# An antibody against the MATH domain of DDB_G0290971

The target is the MATH domain of the TNF receptor-associated factor family protein DDB_G0290971 from *Dictyostelium discoideum*.

Target sequence: KNSIIFATFSTHKLKRVNEGISTVPLDVGNNKFKLTLYPNGYDESNKGNISAYLYRVSINEPAVKVSFTFVFNNQDSRKNRTYRIQEYTFNGGATSGWGYPKTLKTVDVDSANGWLTDEDKLVIGLRI

Starting antibody Fv, with each chain numbered sequentially: VH: EVQLQQSGAELVRPGALVKLSCKASGFTSTNYTIHWVKQRPEQGLELIGWIKPADLLTIYDPKFQDKASITADTSSNTAYLQLSSLTSEDTAVYYCARLEDGSLDYWGQGTTLTVSS VL: DIKMTQSPSSMSASLGESVTITCKASRDIEDDLSWYQQKPWKSPKTLIYYADKLADGVPSRFSGSGSGQDYSLTISSLESDDTATYYCLQSRDVLPTFGSGTKLELK

In silico complex, binder last:
Amino acid sequence: KNSIIFATFSTHKLKRVNEGISTVPLDVGNNKFKLTLYPNGYDESNKGNISAYLYRVSINEPAVKVSFTFVFNNQDSRKNRTYRIQEYTFNGGATSGWGYPKTLKTVDVDSANGWLTDEDKLVIGLRI
Amino acid sequence: EVQLQQSGAELVRPGALVKLSCKASGFTSTNYTIHWVKQRPEQGLELIGWIKPADLLTIYDPKFQDKASITADTSSNTAYLQLSSLTSEDTAVYYCARLEDGSLDYWGQGTTLTVSS
Amino acid sequence: DIKMTQSPSSMSASLGESVTITCKASRDIEDDLSWYQQKPWKSPKTLIYYADKLADGVPSRFSGSGSGQDYSLTISSLESDDTATYYCLQSRDVLPTFGSGTKLELK
Repeated sequence: KNSIIFATFSTHKLKRVNEGISTVPLDVGNNKFKLTLYPNGYDESNKGNISAYLYRVSINEPAVKVSFTFVFNNQDSRKNRTYRIQEYTFNGGATSGWGYPKTLKTVDVDSANGWLTDEDKLVIGLRI
Repeated sequence: EVQLQQSGAELVRPGALVKLSCKASGFTSTNYTIHWVKQRPEQGLELIGWIKPADLLTIYDPKFQDKASITADTSSNTAYLQLSSLTSEDTAVYYCARLEDGSLDYWGQGTTLTVSS
Repeated sequence: DIKMTQSPSSMSASLGESVTITCKASRDIEDDLSWYQQKPWKSPKTLIYYADKLADGVPSRFSGSGSGQDYSLTISSLESDDTATYYCLQSRDVLPTFGSGTKLELK
């Protein structure tokens, strides 16, 4: 199944380490996922990096295998950054996720580097 | 002061299920992750997966997804590793460790699991 | 998934010598590499984090170096207490992965 879903995140203020911004649940066929972005890192080991994780919403459904890609959109599309996950199985028994603890550097995410829209938002595409 | 205390050794039969525990104490932050590491006799270290107790996000190495279940109880600061359908390949020492500042800086003492018929 | 290739798998060296253990990552891990020492029946102990930062309480004869995909642990002026197995770990990816280990024995 090949779906493209865009999410936008306000970055008006830098989040502290371990503070995340989530999408509303995203429908991919019969499954629901959330994309959560941690603008200053998921934990202290990842401080100064944007962490991105795809969470499965339900814990009482059968396991599902997916391939997905995060696309961090730059105003110059040749500078887009992609983070690909191949054939990962989301467990049905507990909250499970997969992603990248370090993507863009937090200090690099600004309008001058092309990462923010005119509305000061970071746009991430999810191919799943 | 920072301490990860693991449950005691287990001797179990093939096909059984076991649940190992790892109690954290002395931590000043809730943004840590607990990693479970397997080491078979005279073999190297293998990461099974990890959990962040504060939000219960759980990550598994794909080769352990059908074998292991990682959970946590935030009220007791305890993480758990459950192993199912045990075979002789599961005989190992299992460590829990905290990832902080780019390394596994605190390790539990390890729990020896022996699967014997 | 990032694969770590650690070498050598084992080595012998004499007291006072220097040895170097290497790890190569399958892609750039931007210094997210740590080194561990494990003695028999003991938990691993952190030696080096972020490629070249010495952990608290670790003697300065241990040093880490490298960047990109190629990293090394050097142990200078070997002491008998250095008999152990050494592992690298990448923590760049969502799933950290260990190198296969290097068993160091003193002659």

All structures and outcomes here are computed predictions, not laboratory measurements.

## CDR-L3 and CDR-H2

What does L:L95P, in CDR-L3, do to the starting design? It is expected to hurt. L:L95 (L: marks the light chain, H: the heavy, and target residues have no prefix) rests against W98, and with proline the complex cannot be placed reliably. Proline's short ring probably cannot cover the tryptophan as leucine does. The start remains the working design.

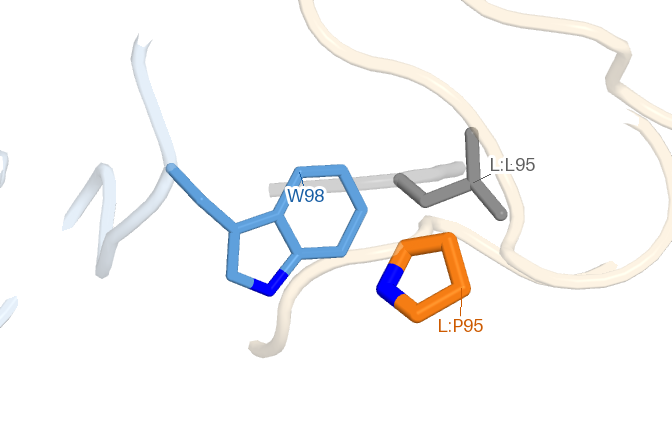
L:L95P beside W98, with the old side chain gray, the new one orange and target residues blue. Each close-up shows one of several predicted models, with close polar atoms joined by dashes; the text follows the consensus of the predictions, so the two can differ.

How does H:D55V fare in CDR-H2? The predicted effect is negative. H:D55 lies against Y42 and hydrogen-bonds to it, whereas the valine candidate has no dependable binding mode. Valine's side chain cannot accept a hydrogen bond, which may explain the setback. Aspartate stays.

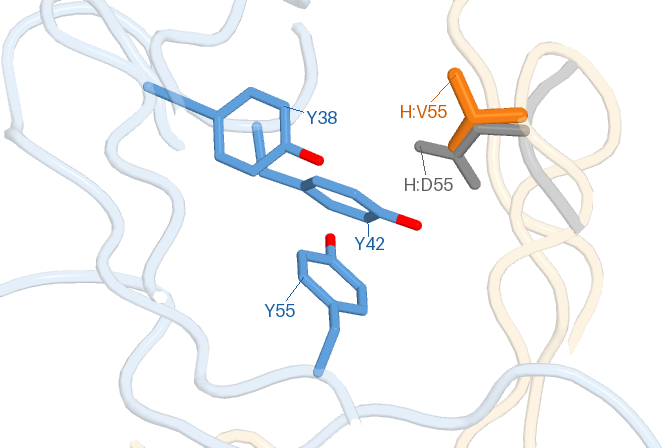
H:D55V with target residues Y38, Y42 and Y55.

What happens with L:R92P in CDR-L3? This change is expected to hurt. L:R92 touches K102, putting two positive charges close together. Proline removes that pairing, yet leaves the pose uncertain. Losing the long side chain or constraining the backbone may cost more than any relief from repulsion, and arginine is retained.

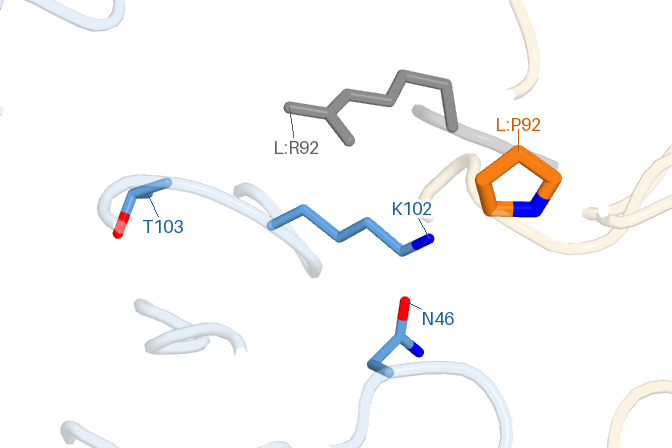
L:R92P with target residues N46, K102 and T103.

And L:D93M, one position along? The predicted effect is positive. L:D93 only grazes Y100 and P101, while methionine settles against Y100. A flexible, nonpolar side chain plausibly suits an aromatic ring better than a short, charged one. Elsewhere, H:L57 gains contact with T95 and H:I59 loses contact with G97. This candidate becomes the working design.

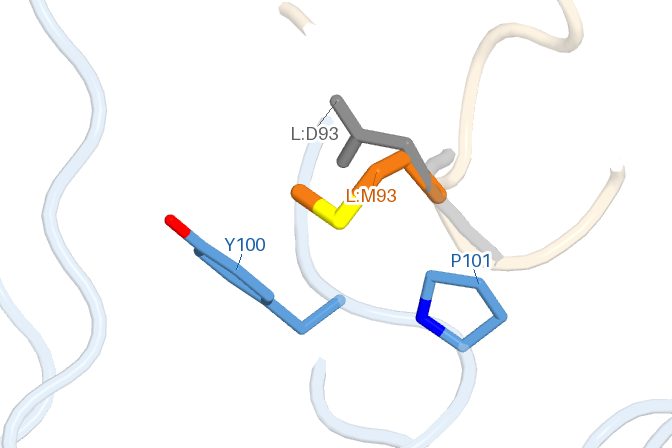
L:D93M with target residues Y100 and P101.

## CDR-H1 and the middle of CDR-L3

What follows from H:N31L in CDR-H1? It is expected to hurt badly. H:N31 hydrogen-bonds to N18, and with leucine no trustworthy pose emerges. Although similar to asparagine in shape, leucine is nonpolar, and it probably fits poorly beside the target's polar loops. The change is dropped.

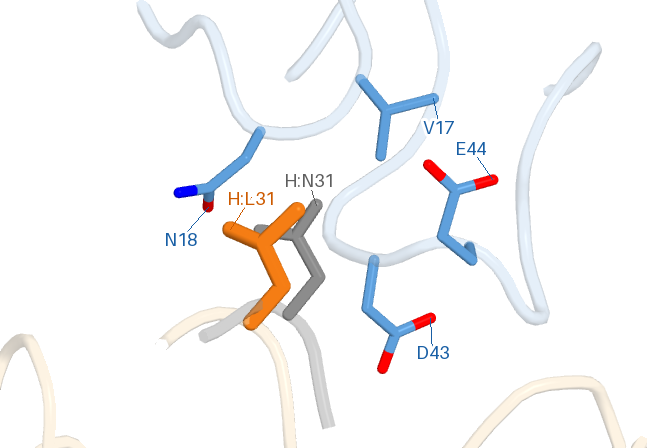
H:N31L with target residues V17, N18, D43 and E44.

How does L:V94P compare with the working design? It is expected to help. Valine and proline touch the same residues, Y53, W98, G99 and P101, so the local contacts do not explain the gain. Proline may steady the loop while presenting a compact ring to the aromatics.

The heavy chain's contacts also shift. H:N31 now meets E44 and forms a backbone-to-backbone hydrogen bond with it, and H:L57 reaches S96. Hydrogen bonds are lost from framework residue H:Q65 to Y88 and the T89 backbone, and from the H:D101 backbone to S45. The working design now carries L:D93M/L:V94P.

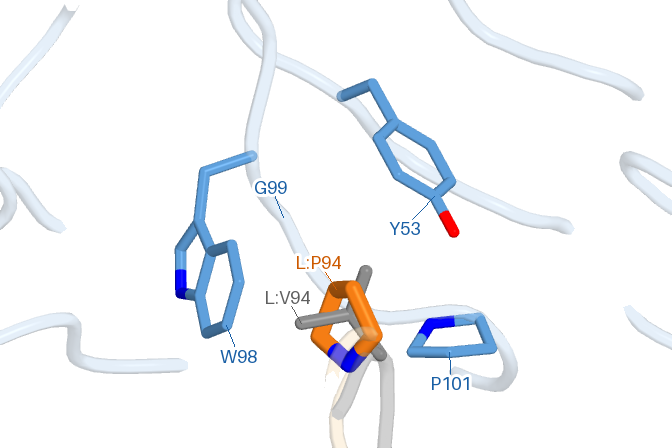
L:V94P with target residues Y53, W98, G99 and P101.

## The sites facing W98 and Y42

What about L:P94R at the same position? The predicted effect is strongly negative. Proline nestles among Y53, W98, G99 and P101, but the arginine candidate has no reliable placement. A long, charged side chain is probably hard to accommodate in this largely nonpolar site. Proline stays.

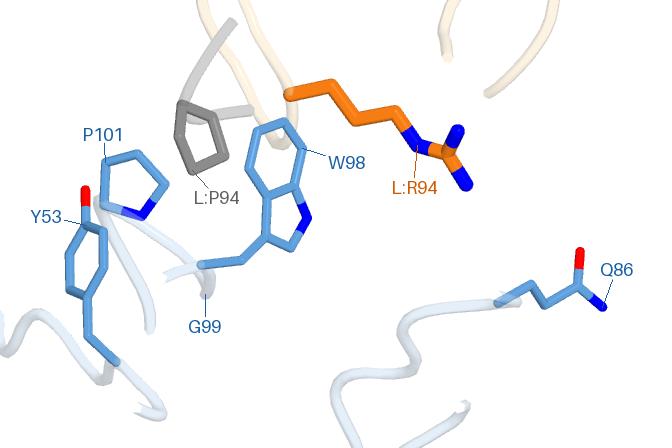
L:P94R laid onto the earlier design's pose, with target residues Y53, Q86, W98, G99 and P101.

Where does H:I59K, in CDR-H2, leave the design? It is expected to hurt considerably. H:I59 presses on W98, and lysine leaves the complex poorly defined. Replacing a branched hydrocarbon with a flexible, charged chain likely spoils that hydrophobic contact, so isoleucine is kept.

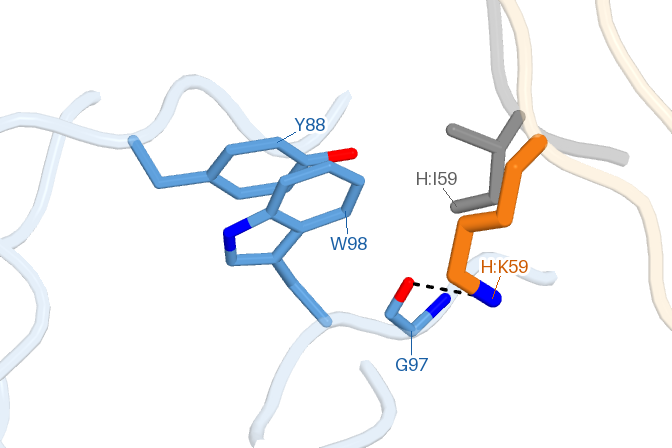
H:I59K with target residues Y88, G97 and W98.

What is the result of L:P94F? Again, the predicted effect is strongly negative. No convincing pose replaces proline's fit against Y53, W98, G99 and P101. Phenylalanine is nonpolar, so charge cannot be the whole story here. With valine and proline accommodated but arginine and phenylalanine not, limited space is the simplest inference. The working design is unchanged.

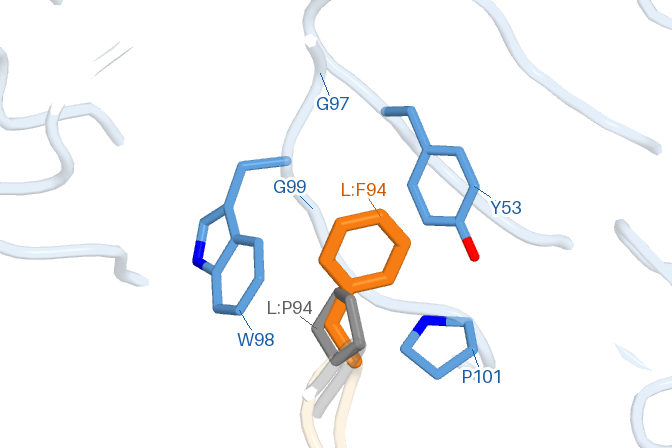
L:P94F with target residues Y53, G97, W98, G99 and P101.

How does H:W50L play out in CDR-H2? It is expected to hurt a great deal. H:W50 leans on Y42, and with leucine the binding mode becomes uncertain. Leucine remains hydrophobic but lacks the broad, flat ring that probably supports the tyrosine. Tryptophan is retained.

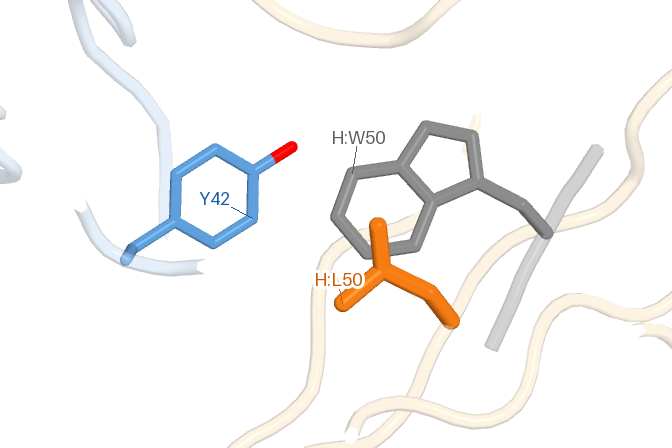
H:W50L with target residue Y42.

## The heavy chain along the target's loops

What does H:N31R bring? A large negative effect is predicted. In the working design, H:N31 touches V17, N18 and E44, hydrogen-bonding to N18 and, backbone to backbone, to E44. Arginine merely brushes V17, N18, D43 and E44, and both bonds disappear. The acidic neighbors might seem to invite a positive charge, but arginine is probably too long to let the loop sit close. It is not adopted.

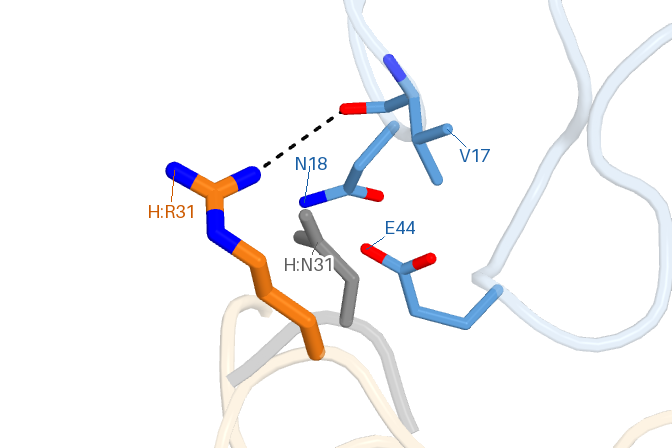
H:N31R with target residues V17, N18 and E44.

How does H:W50M turn out? It too is expected to hurt severely. Tryptophan's contact with Y42 gives way to a complex with no dependable pose. Methionine is more flexible than leucine but does not stand in for the ring either, suggesting that hydrophobicity alone is insufficient. H:W50 stays.

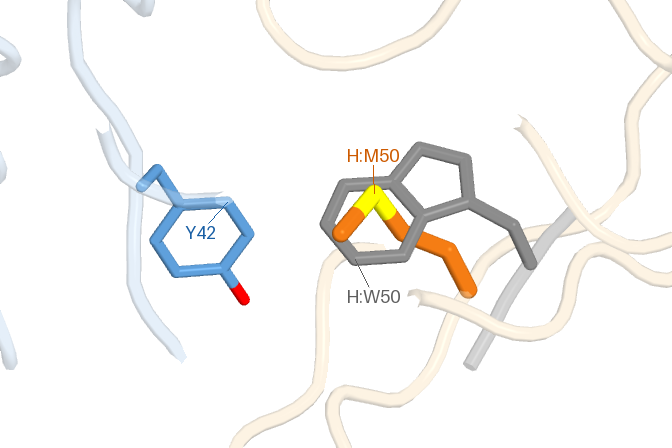
H:W50M with target residue Y42.

And what of H:N31S? The predicted effect is about neutral. Serine still touches N18 and keeps the backbone bond with E44. It gives up the hydrogen bond to N18 and the packing against V17 and E44, while H:D55 loses its hydrogen bond to Y42. Neither lost bond therefore seems essential by itself. Taken with leucine and arginine, this suggests that position 31 mainly needs a small, polar residue. The working design keeps asparagine.

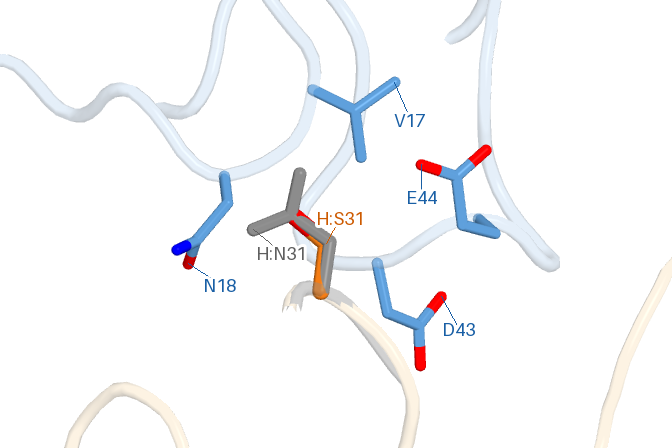
H:N31S with target residues V17, N18, D43 and E44.

What does H:L99A do in CDR-H3? This change is expected to help. Leucine sits against S45, whereas alanine hardly reaches E44 or S45. New contacts appear elsewhere: H:T33 hydrogen-bonds to D43, H:G102 forms a backbone-to-backbone bond with S45, and L:Y50 meets K102, although H:N31 no longer packs against E44. Removing bulk may let the surrounding loops settle closer to the target. The change is carried forward.

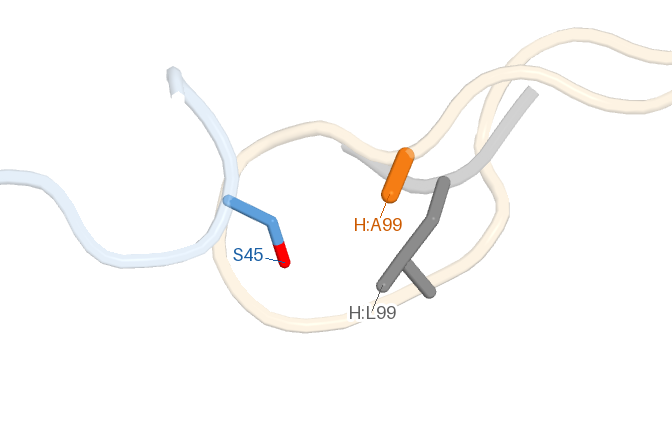
H:L99A with target residue S45.

## The assembled interface

The best design combines L:D93M/L:V94P/H:L99A. It is predicted to be far better than the start, and its interface is modelled with confidence.

Its sequence is: VH: EVQLQQSGAELVRPGALVKLSCKASGFTSTNYTIHWVKQRPEQGLELIGWIKPADLLTIYDPKFQDKASITADTSSNTAYLQLSSLTSEDTAVYYCARAEDGSLDYWGQGTTLTVSS VL: DIKMTQSPSSMSASLGESVTITCKASRDIEDDLSWYQQKPWKSPKTLIYYADKLADGVPSRFSGSGSGQDYSLTISSLESDDTATYYCLQSRMPLPTFGSGTKLELK

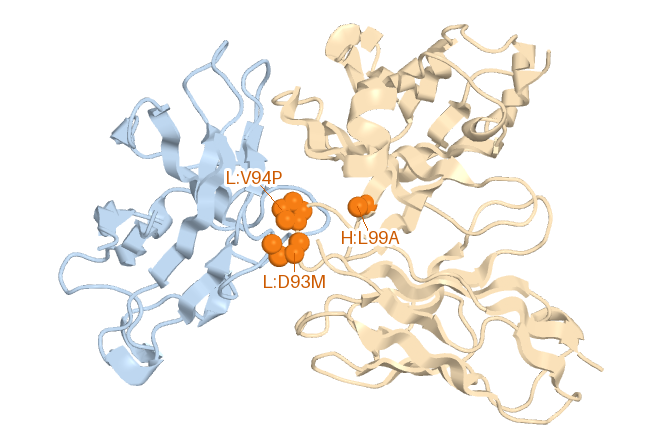
The whole final complex, with the target pale blue, the binder pale orange and side chains that differ from the start as orange spheres.

Around Y53 and the W98–P101 stretch, the predictions favor well-fitted nonpolar side chains: methionine at L:93 against Y100, compact proline at L:94, and L:L95 and H:I59 against W98. At Y42 they favor the large aromatic H:W50, accompanied by the polar H:D55.

Near N18 and the D43–S45 loop, they favor small residues that leave room for hydrogen bonds: asparagine or serine at H:31, and alanine at H:99. The final model also has H:K52 bonding to N18 and the Y42 backbone, and salt bridges from L:D32 to K102 and L:E30 to R81, though no candidate tests these.

The predictions argue against bulky residues at L:94, leucine or arginine at H:31, lysine at H:59, valine at H:55 and smaller nonaromatic replacements for H:W50. They favor proline in CDR-L3 at L:94, but disfavor it in place of L:R92 or L:L95.